The target is an ERCC4 domain-containing protein from a marine sediment metagenome.

Target sequence: MIPDQITVLIDSRERRPLFFPSWIEWHGDRTITSRQTQIITKVSRMESGDYTIEGYDKVCIIETKRSLRELHGNVCTEWPRVAKALKKLSVACKYPYVVWEMSTSELLRPTKHVPDPTLVIDRWMQALTRLDLRLMWVGRHDEPGPRRKLGEQLVRLMLAHIETEEGKNDVPTEAG

Starting nanobody, numbered sequentially along the chain: EVQLVESGGGLVQAGGSLRLSCVASGIITNFNVAAWYRQPPGNERDWVATIIFDKTPYADSVKGRFTVSRDNAKNTLYLQMNSLEPEDTATYYCWDNASDIWGQGTLVTVSS

Predicted starting complex, target first:
Amino acid sequence: MIPDQITVLIDSRERRPLFFPSWIEWHGDRTITSRQTQIITKVSRMESGDYTIEGYDKVCIIETKRSLRELHGNVCTEWPRVAKALKKLSVACKYPYVVWEMSTSELLRPTKHVPDPTLVIDRWMQALTRLDLRLMWVGRHDEPGPRRKLGEQLVRLMLAHIETEEGKNDVPTEAG
Amino acid sequence: EVQLVESGGGLVQAGGSLRLSCVASGIITNFNVAAWYRQPPGNERDWVATIIFDKTPYADSVKGRFTVSRDNAKNTLYLQMNSLEPEDTATYYCWDNASDIWGQGTLVTVSS
């Protein structure tokens, strides 16, 4: 049973955490009646990823990448460390996500230090597909309000996974 | 009604210090999760610092020079700005997560 209060863990190493509302109106499975779910945030050292719901780190973990510079640096200078971290994420929970917070046009734009961004993109796409990591591409959110709304969307995603996992023993309806 | 009011801005010489305050009224927020942003003249608003409970991340351009703190009893968020540089010239805004509102801003001008 999903409680009326959840705690979002934020990894202590995250340099610019997302924001989260203190409440959401949330609709559980097969109901139009909402309830208020209180959201508590807690900074804690996580073994993998940047965000999870406390007590459900085996269900869903979120890793965020905030900028083109970060994606480029990951491939060009830090890849052995990053590949190891992605592998760790891929086995840490049932539904691992990598969230990209930059625009599609940014990813294809050459820079002084990375004249061929397609190589960087290819390496990321290869890693995500080979490790079965779920990509969520959300675009750039620089203002705190939009970052708070992104945080809310990630909470709703994680709640959907938790509800689905806790309902797995339910008898399927004939309509599916 | 909920309002955030920044104060403490002004003209200061390079190398100087200022302390900005952001006072919340209409609710008691604690500023457990809040942020400072700044808008340089003619530019977009930039992130400066965040407070999230005991964690206070800073933009690289201000790290080591600026410190965020809060006083729950006074319902106030602070930004201590030291070693100010001309590029720190901007209107500074506080933002509160619980209410999702901005203050009106306080102008900081750093002269060489």

All structures and binding outcomes here are computed predictions, not measurements.

## Design 1: P57L

The P57L mutant looks like an improvement in predicted binding. In the binder's CDR2, P57 only grazes target R15 and P17, whereas leucine rests against both. Its longer nonpolar side chain probably reaches the proline ring and the hydrocarbon stem of the arginine more easily. This variant becomes the working design.

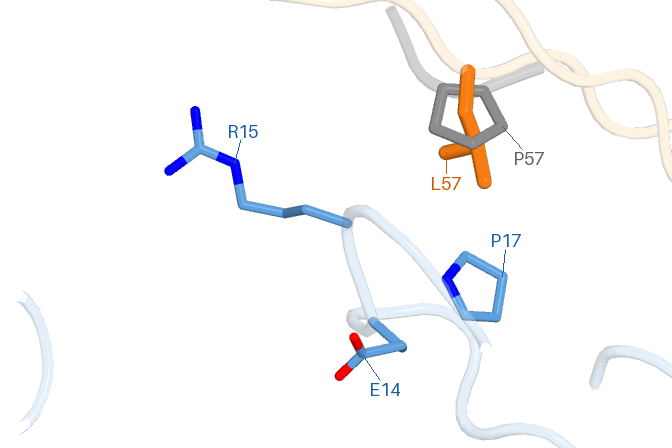
P57L is shown beside target E14, R15 and P17, with the old side chain gray, the new one orange and target residues blue. Each close-up shows one of several predicted models, with close polar atoms joined by dashes; the text follows the consensus of the predictions, so the two can differ.

## Design 2: L57T and A98P

The predicted affinity conferred by L57T and A98P falls far short of the working design's. L57 lies against target R15 and P17, while A98 in CDR3 brushes target S22 and R148. The variant has no reliable modeled pose, so its new contacts are unknown. Proline could constrain the CDR3 backbone, but its effect cannot be separated from that of threonine. Both edits are dropped.

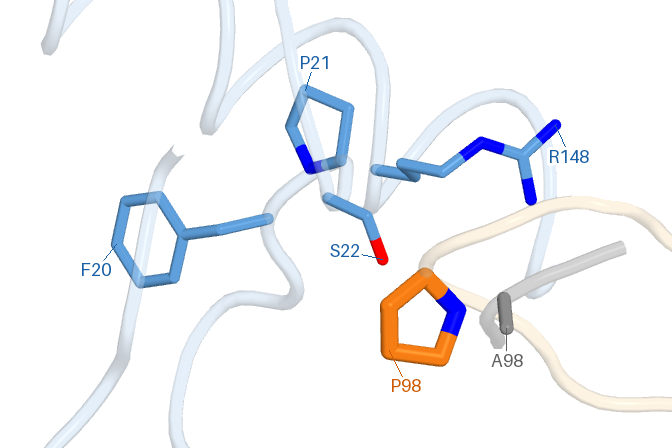
A98P is shown with target F20, P21, S22 and R148.

## Design 3: N97L

N97L greatly weakens predicted affinity for the target. N97 in CDR3 lies against target F19 and hydrogen-bonds to the F20 backbone and to R148, which also bonds to the backbone of N97. Leucine is similar in size, but its side chain cannot form hydrogen bonds. No dependable pose emerges, suggesting that this site needs the polar amide. N97 stays.

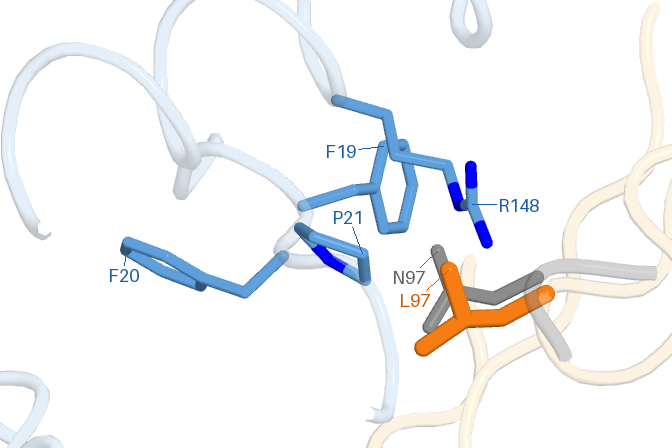
N97L, overlaid on the earlier pose, is shown with target F19, F20, P21 and R148.

## Design 4: F53L, L57F and N97Y

Against the working design, the variant with F53L, L57F and N97Y is probably much the weaker binder. F53 in CDR2 only skims target T41, and L57 covers target R15 and P17. The variant cannot be placed with confidence. Losing the N97 amide is a plausible cause, given design 3, though either CDR2 edit may contribute. None is kept.

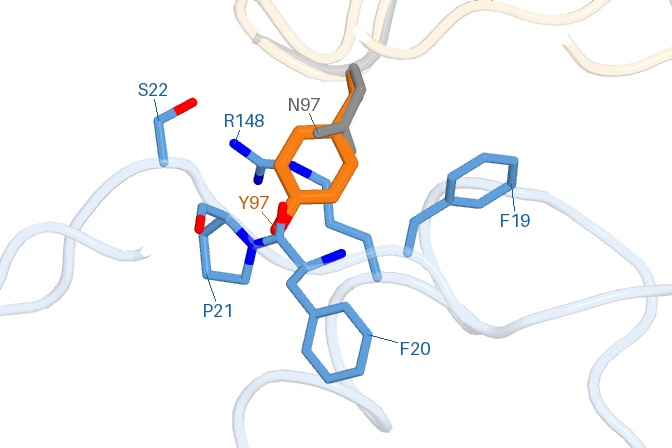
N97Y, overlaid on the earlier pose, is shown with target F19, F20, P21, S22 and R148.

## Design 5: V33F

V33F is predicted to weaken binding sharply. V33 in CDR1 sits against target F19, as do binder T50, W95 and N97. Phenylalanine keeps the nonpolar character, yet yields no trustworthy pose. The space around F19 may be too closely filled to admit another ring. Valine is retained.

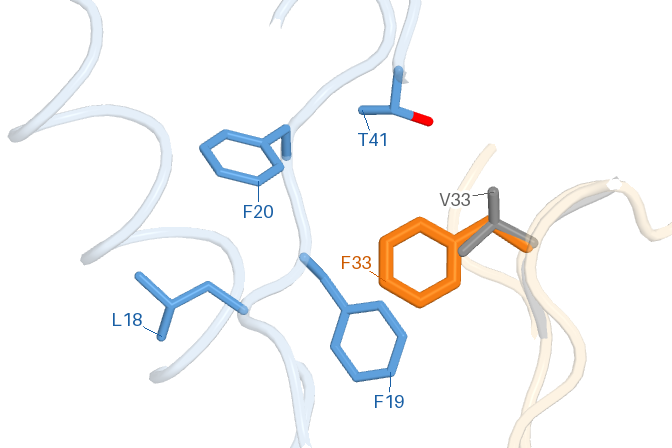
V33F, overlaid on the earlier pose, is shown with target L18, F19, F20 and T41.

## Design 6: A35P

With A35P introduced, the modeled affinity falls steeply. A35, at the end of CDR1, hardly reaches target F19. Proline makes fuller contact with that ring, while binder N97 loses its own. This exchange does little to explain so large a drop, but proline lacks a backbone NH and may disturb the nanobody's strand. The edit is discarded.

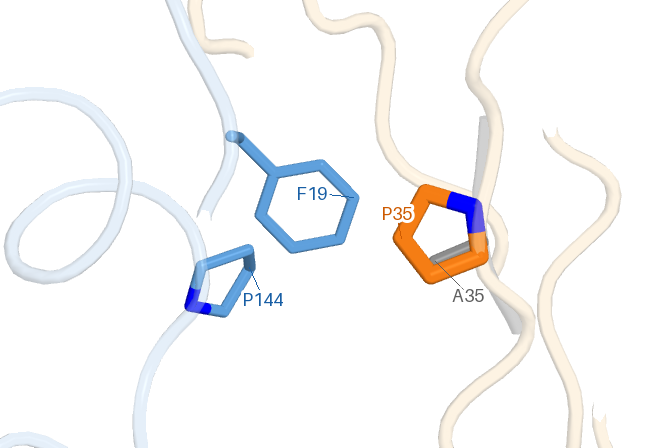
A35P is shown with target F19 and P144.

## Design 7: L57W and W95M

In the model, the mutant with L57W and W95M looks like a long step backward. W95 in CDR3 spans target F19 in a loop and P144 and R148 in a helix. Flexible methionine may be a poor substitute for that broad ring, while tryptophan at 57 could crowd target R15 and P17. With the pose uncertain and the edits combined, neither explanation is established. Both are set aside.

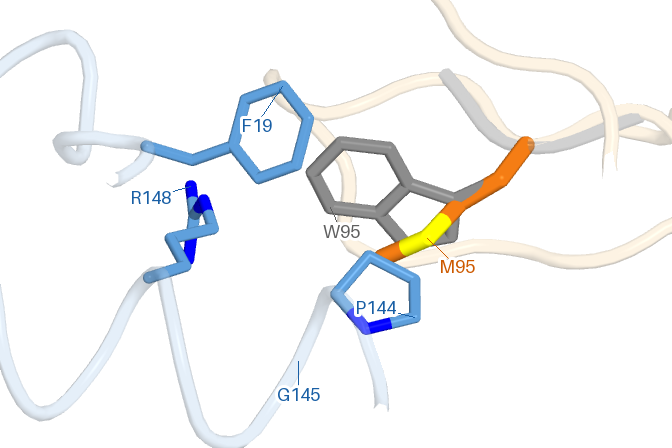
W95M, overlaid on the earlier pose, is shown with target F19, P144, G145 and R148.

## Design 8: W95Y and D100Y

The computed affinity conferred by W95Y and D100Y trails the working design's by a wide margin. Both CDR3 residues originally lie against target R148, and D100 forms a salt bridge with it. The edits shrink the ring at 95 and remove the negative charge at 100. Either could account for the lack of a convincing pose, and neither is adopted.

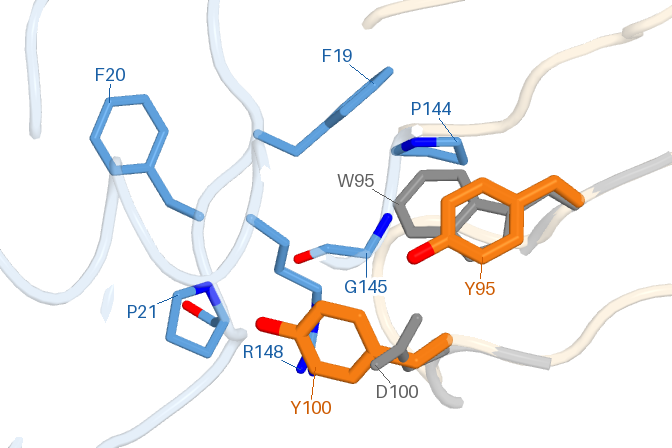
W95Y and D100Y, overlaid on the earlier pose, are shown with target F19, F20, P144 and R148.

## Design 9: I52Q and D100K

Together, I52Q and D100K severely weaken predicted affinity. Glutamine puts a polar group where I52 in CDR2 meets nonpolar target P17 and V43. Lysine replaces the salt-bridge partner of target R148 with a like charge. Both seem poor chemical matches, but no reliable pose is available to distinguish their effects. The working design is unchanged.

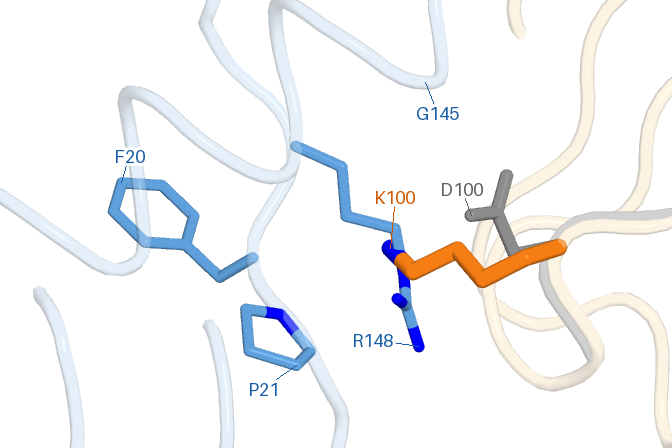
D100K, overlaid on the earlier pose, is shown with target F20, P21, G145 and R148.

## Design 10: I52P

Compared with the working design, the I52P variant is probably a far weaker binder. Isoleucine touches target P17 and V43, whereas proline makes no lasting contact. Binder K55 also loses touch with target V43, and binder N97 with target F19. These wider losses suggest that proline disturbs how the binder sits, besides removing nonpolar surface. I52 remains.

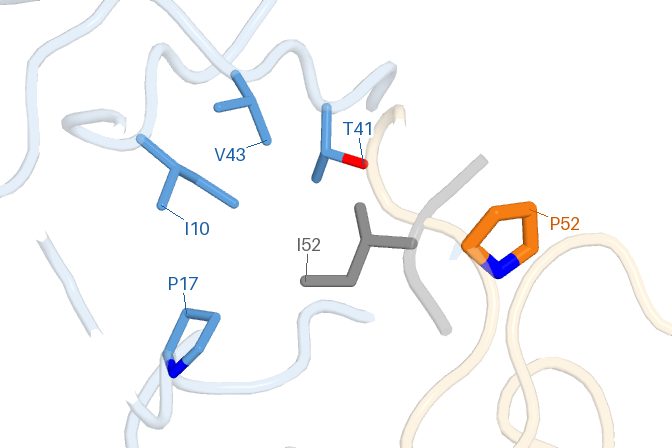
I52P is shown with target I10, P17, T41 and V43.

## Design 11: V33I and A98Q

V33I and A98Q are predicted to reduce binding greatly. Both enlarge a side chain, one against target F19 and the other near target S22 and R148. The resulting pose is too uncertain to interpret. Crowding at 33 would agree with design 5, but glutamine could equally be responsible. Neither edit is carried forward.

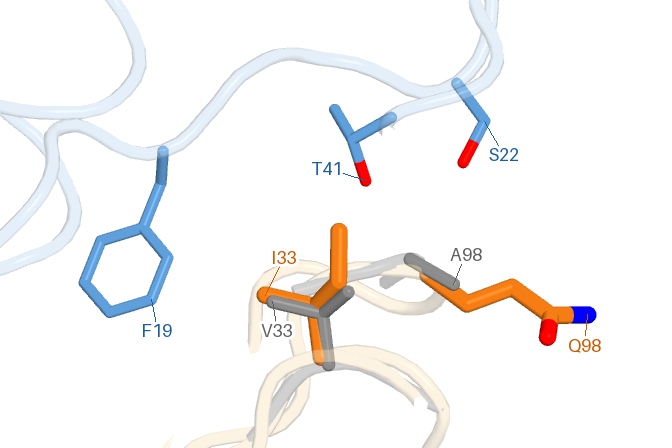
V33I and A98Q, overlaid on the earlier pose, are shown with target F19, S22 and T41.

## Design 12: F53M and N97M

With F53M and N97M introduced, predicted affinity drops heavily. Methionine replaces both the ring that skims target T41 and the amide that bonds to target F20 and R148. No credible pose results. As in design 3, losing the amide's hydrogen bonds may be decisive, although F53M is not tested alone. Both are dropped.

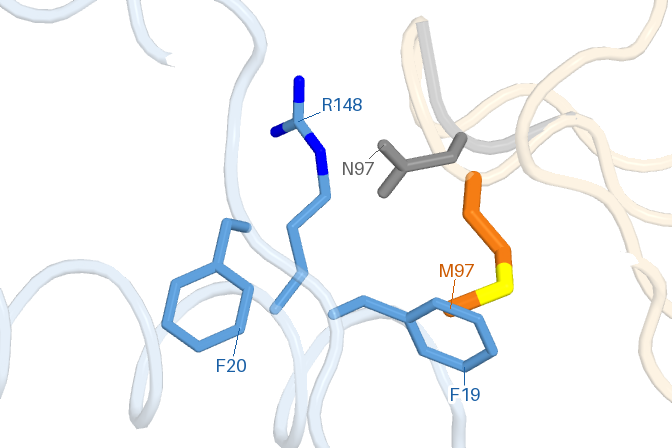
N97M, overlaid on the earlier pose, is shown with target F19, F20 and R148.

## Design 13: T50E, I52T and F53S

The mutant with T50E, I52T and F53S looks like a step backward in modeled binding. E50 keeps threonine's contact with target F19 and adds a salt bridge to target R16. S53, like F53, scarcely reaches target T41. T52, however, loses the contacts with target P17 and V43, and binder D54 replaces K55 against V43.

The lost nonpolar contact may outweigh the new salt bridge, or the glutamate may be costly to place beside F19. None of these CDR2 edits is retained.

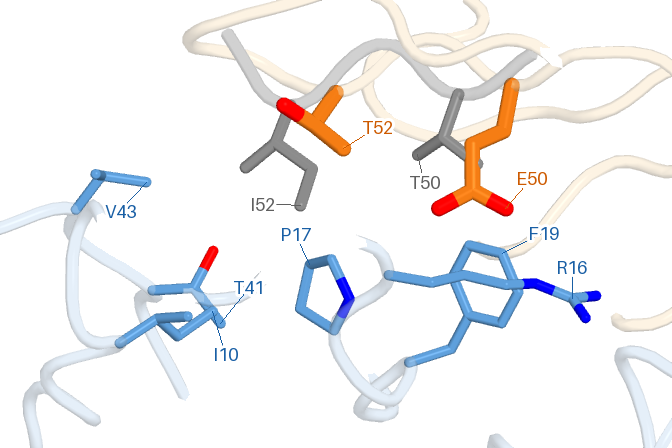
T50E and I52T are shown with target R16, P17, F19 and V43.

## Design 14: F53H and N97Y

The affinity predicted for F53H with N97Y lies far below the working design's. Histidine brings a polar ring near target T41, while tyrosine replaces the compact amide beside target F19, F20 and R148. The pose is again unreliable. Every replacement of N97 has accompanied a large loss, so this result says little about histidine itself. The pair is discarded.

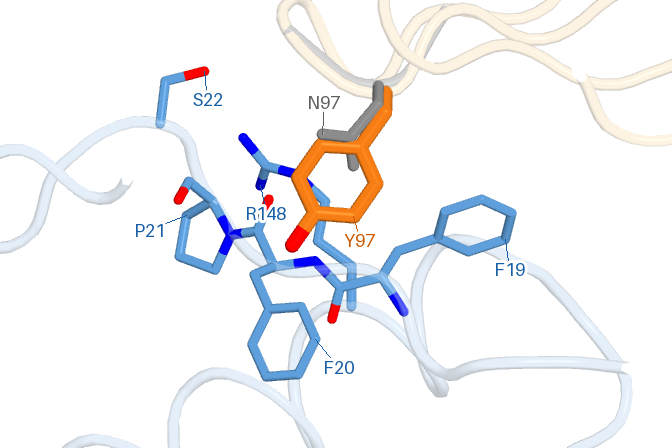
N97Y, overlaid on the earlier pose, is shown with target F19, F20, P21, S22 and R148.

## Design 15: K55F and A98D

K55F and A98D together improve predicted affinity. In CDR2, F55 keeps lysine's contact with target V43, offering an uncharged ring to a nonpolar partner. In place of alanine's glancing contacts, D98 hydrogen-bonds to target S22 and, through its backbone, to target R148.

Binder Y37 loses its hydrogen bond to target R16, and binder N97 its contact with target F19, but the gains apparently outweigh these losses. Neither edit can be credited separately, and both enter the working design.

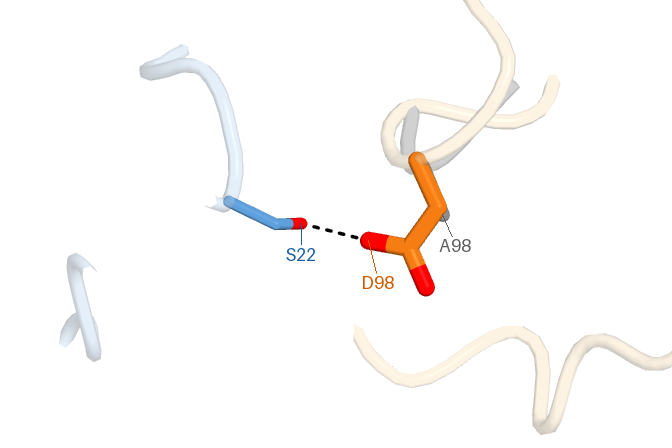
A98D is shown with target S22.

## Design 16: T29I, N32D and L57T

Relative to the working design, the variant with T29I, N32D and L57T is probably about as good a binder. CDR1 positions 29 and 32 make no persistent target contact before or after. T57 gives up leucine's contact with target P17, but stays against target R15 and hydrogen-bonds to its backbone. Binder Y37 gains a bond to the backbone of target D142, while binder D98 loses its bond to target R148. These exchanges may roughly cancel, and the working design stands.

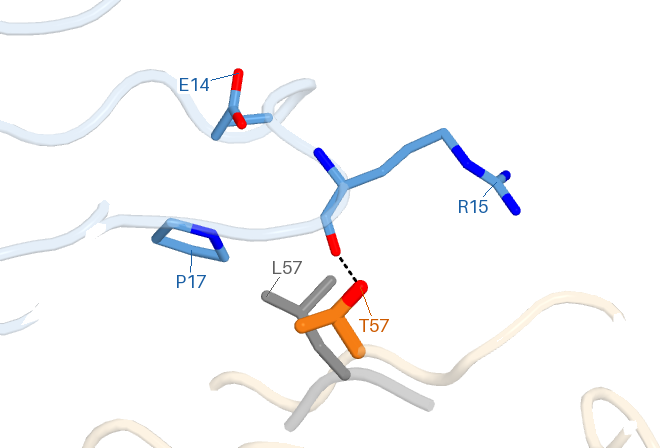
L57T is shown with target E14, R15 and P17.

## Design 17: T29I, F53H and L57T

T29I, F53H and L57T are together predicted to strengthen binding. I29 still makes no sustained contact, and T57 again trades target P17 for a hydrogen bond to the target R15 backbone. Where phenylalanine only skims target T41, H53 hydrogen-bonds to both its side chain and its backbone. Binder N97 also regains contact with target F19.

Histidine's ring nitrogens suit this polar spot on a target strand, making F53H the likeliest source of the gain. The comparison with design 16 is imperfect, however, because N32D is also absent. All three edits join the working design.

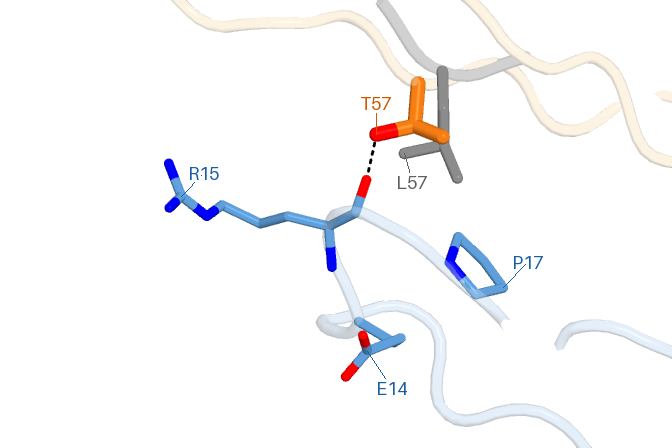
L57T is shown beside target E14, R15 and P17.

## Design 18: I52W and F55S

With I52W and F55S introduced, computed affinity falls a long way. W52 extends isoleucine's contacts with target P17 and V43 to I10, F19 and T41. S55 still touches target V43 but loses the contact that F55 now makes with target S12.

Binder W47 gains contact with target R15, but binder T57 loses its hold on that residue, and the salt bridge from binder R45 to target E143 disappears. The bulky tryptophan may shift the binder, though losing the ring at 55 could also matter. Broader local contact need not improve the whole interface. Neither edit is kept.

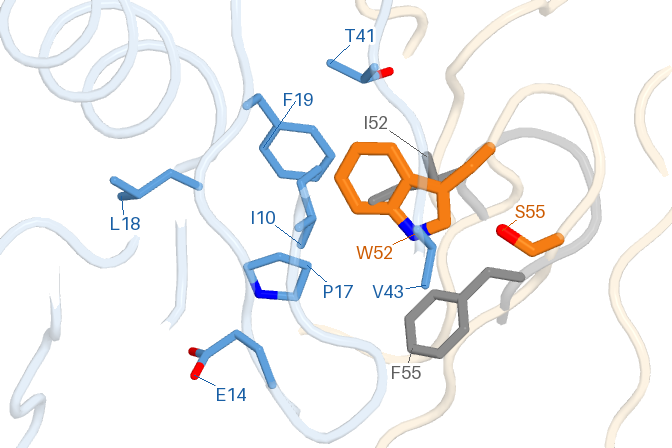
I52W and F55S are shown with target I10, P17, F19, T41 and V43.

## The resulting nanobody

Design 17 is the best overall, with a confidently modeled interface and much stronger predicted binding than the start. It carries T29I, F53H, K55F, P57T and A98D.

Final sequence: EVQLVESGGGLVQAGGSLRLSCVASGIIINFNVAAWYRQPPGNERDWVATIIHDFTTYADSVKGRFTVSRDNAKNTLYLQMNSLEPEDTATYYCWDNDSDIWGQGTLVTVSS

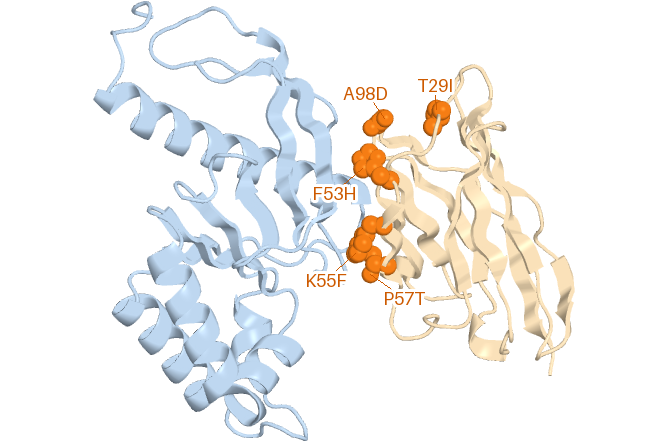
The final complex is shown with the target pale blue, the binder pale orange and side chains that differ from the start as orange spheres.

## What the predictions favor

Around target F19 and R148, the predictions favor a compact valine at binder position 33, an amide at 97, a broad aromatic ring at 95 and a negative charge at 100. Binder T50 also borders F19. The evidence is most direct for V33 and N97, since W95 and D100 are only changed alongside other edits.

Target P17 and V43 appear to suit a medium-sized nonpolar residue at binder position 52, with phenylalanine at 55 also meeting V43. Nearby polar groups are matched by hydrogen-bonding side chains: binder H53 for target T41, T57 for the R15 backbone and D98 for S22. Leucine also serves at 57, through nonpolar contact.

The binder's framework supports this arrangement, although these positions are untested. Y37 and W47 meet target R16, Y37 and W102 touch target P144, and R45 and D60 form salt bridges with target E143 and R15, respectively. Binder K63 leaves a like charge near R15.

The predictions disfavor proline at binder positions 35 and 52, a bulky ring at 33 and loss of the N97 amide. Less certainly, they disfavor polar or oversized residues at 52 and removal of the charge facing target R148.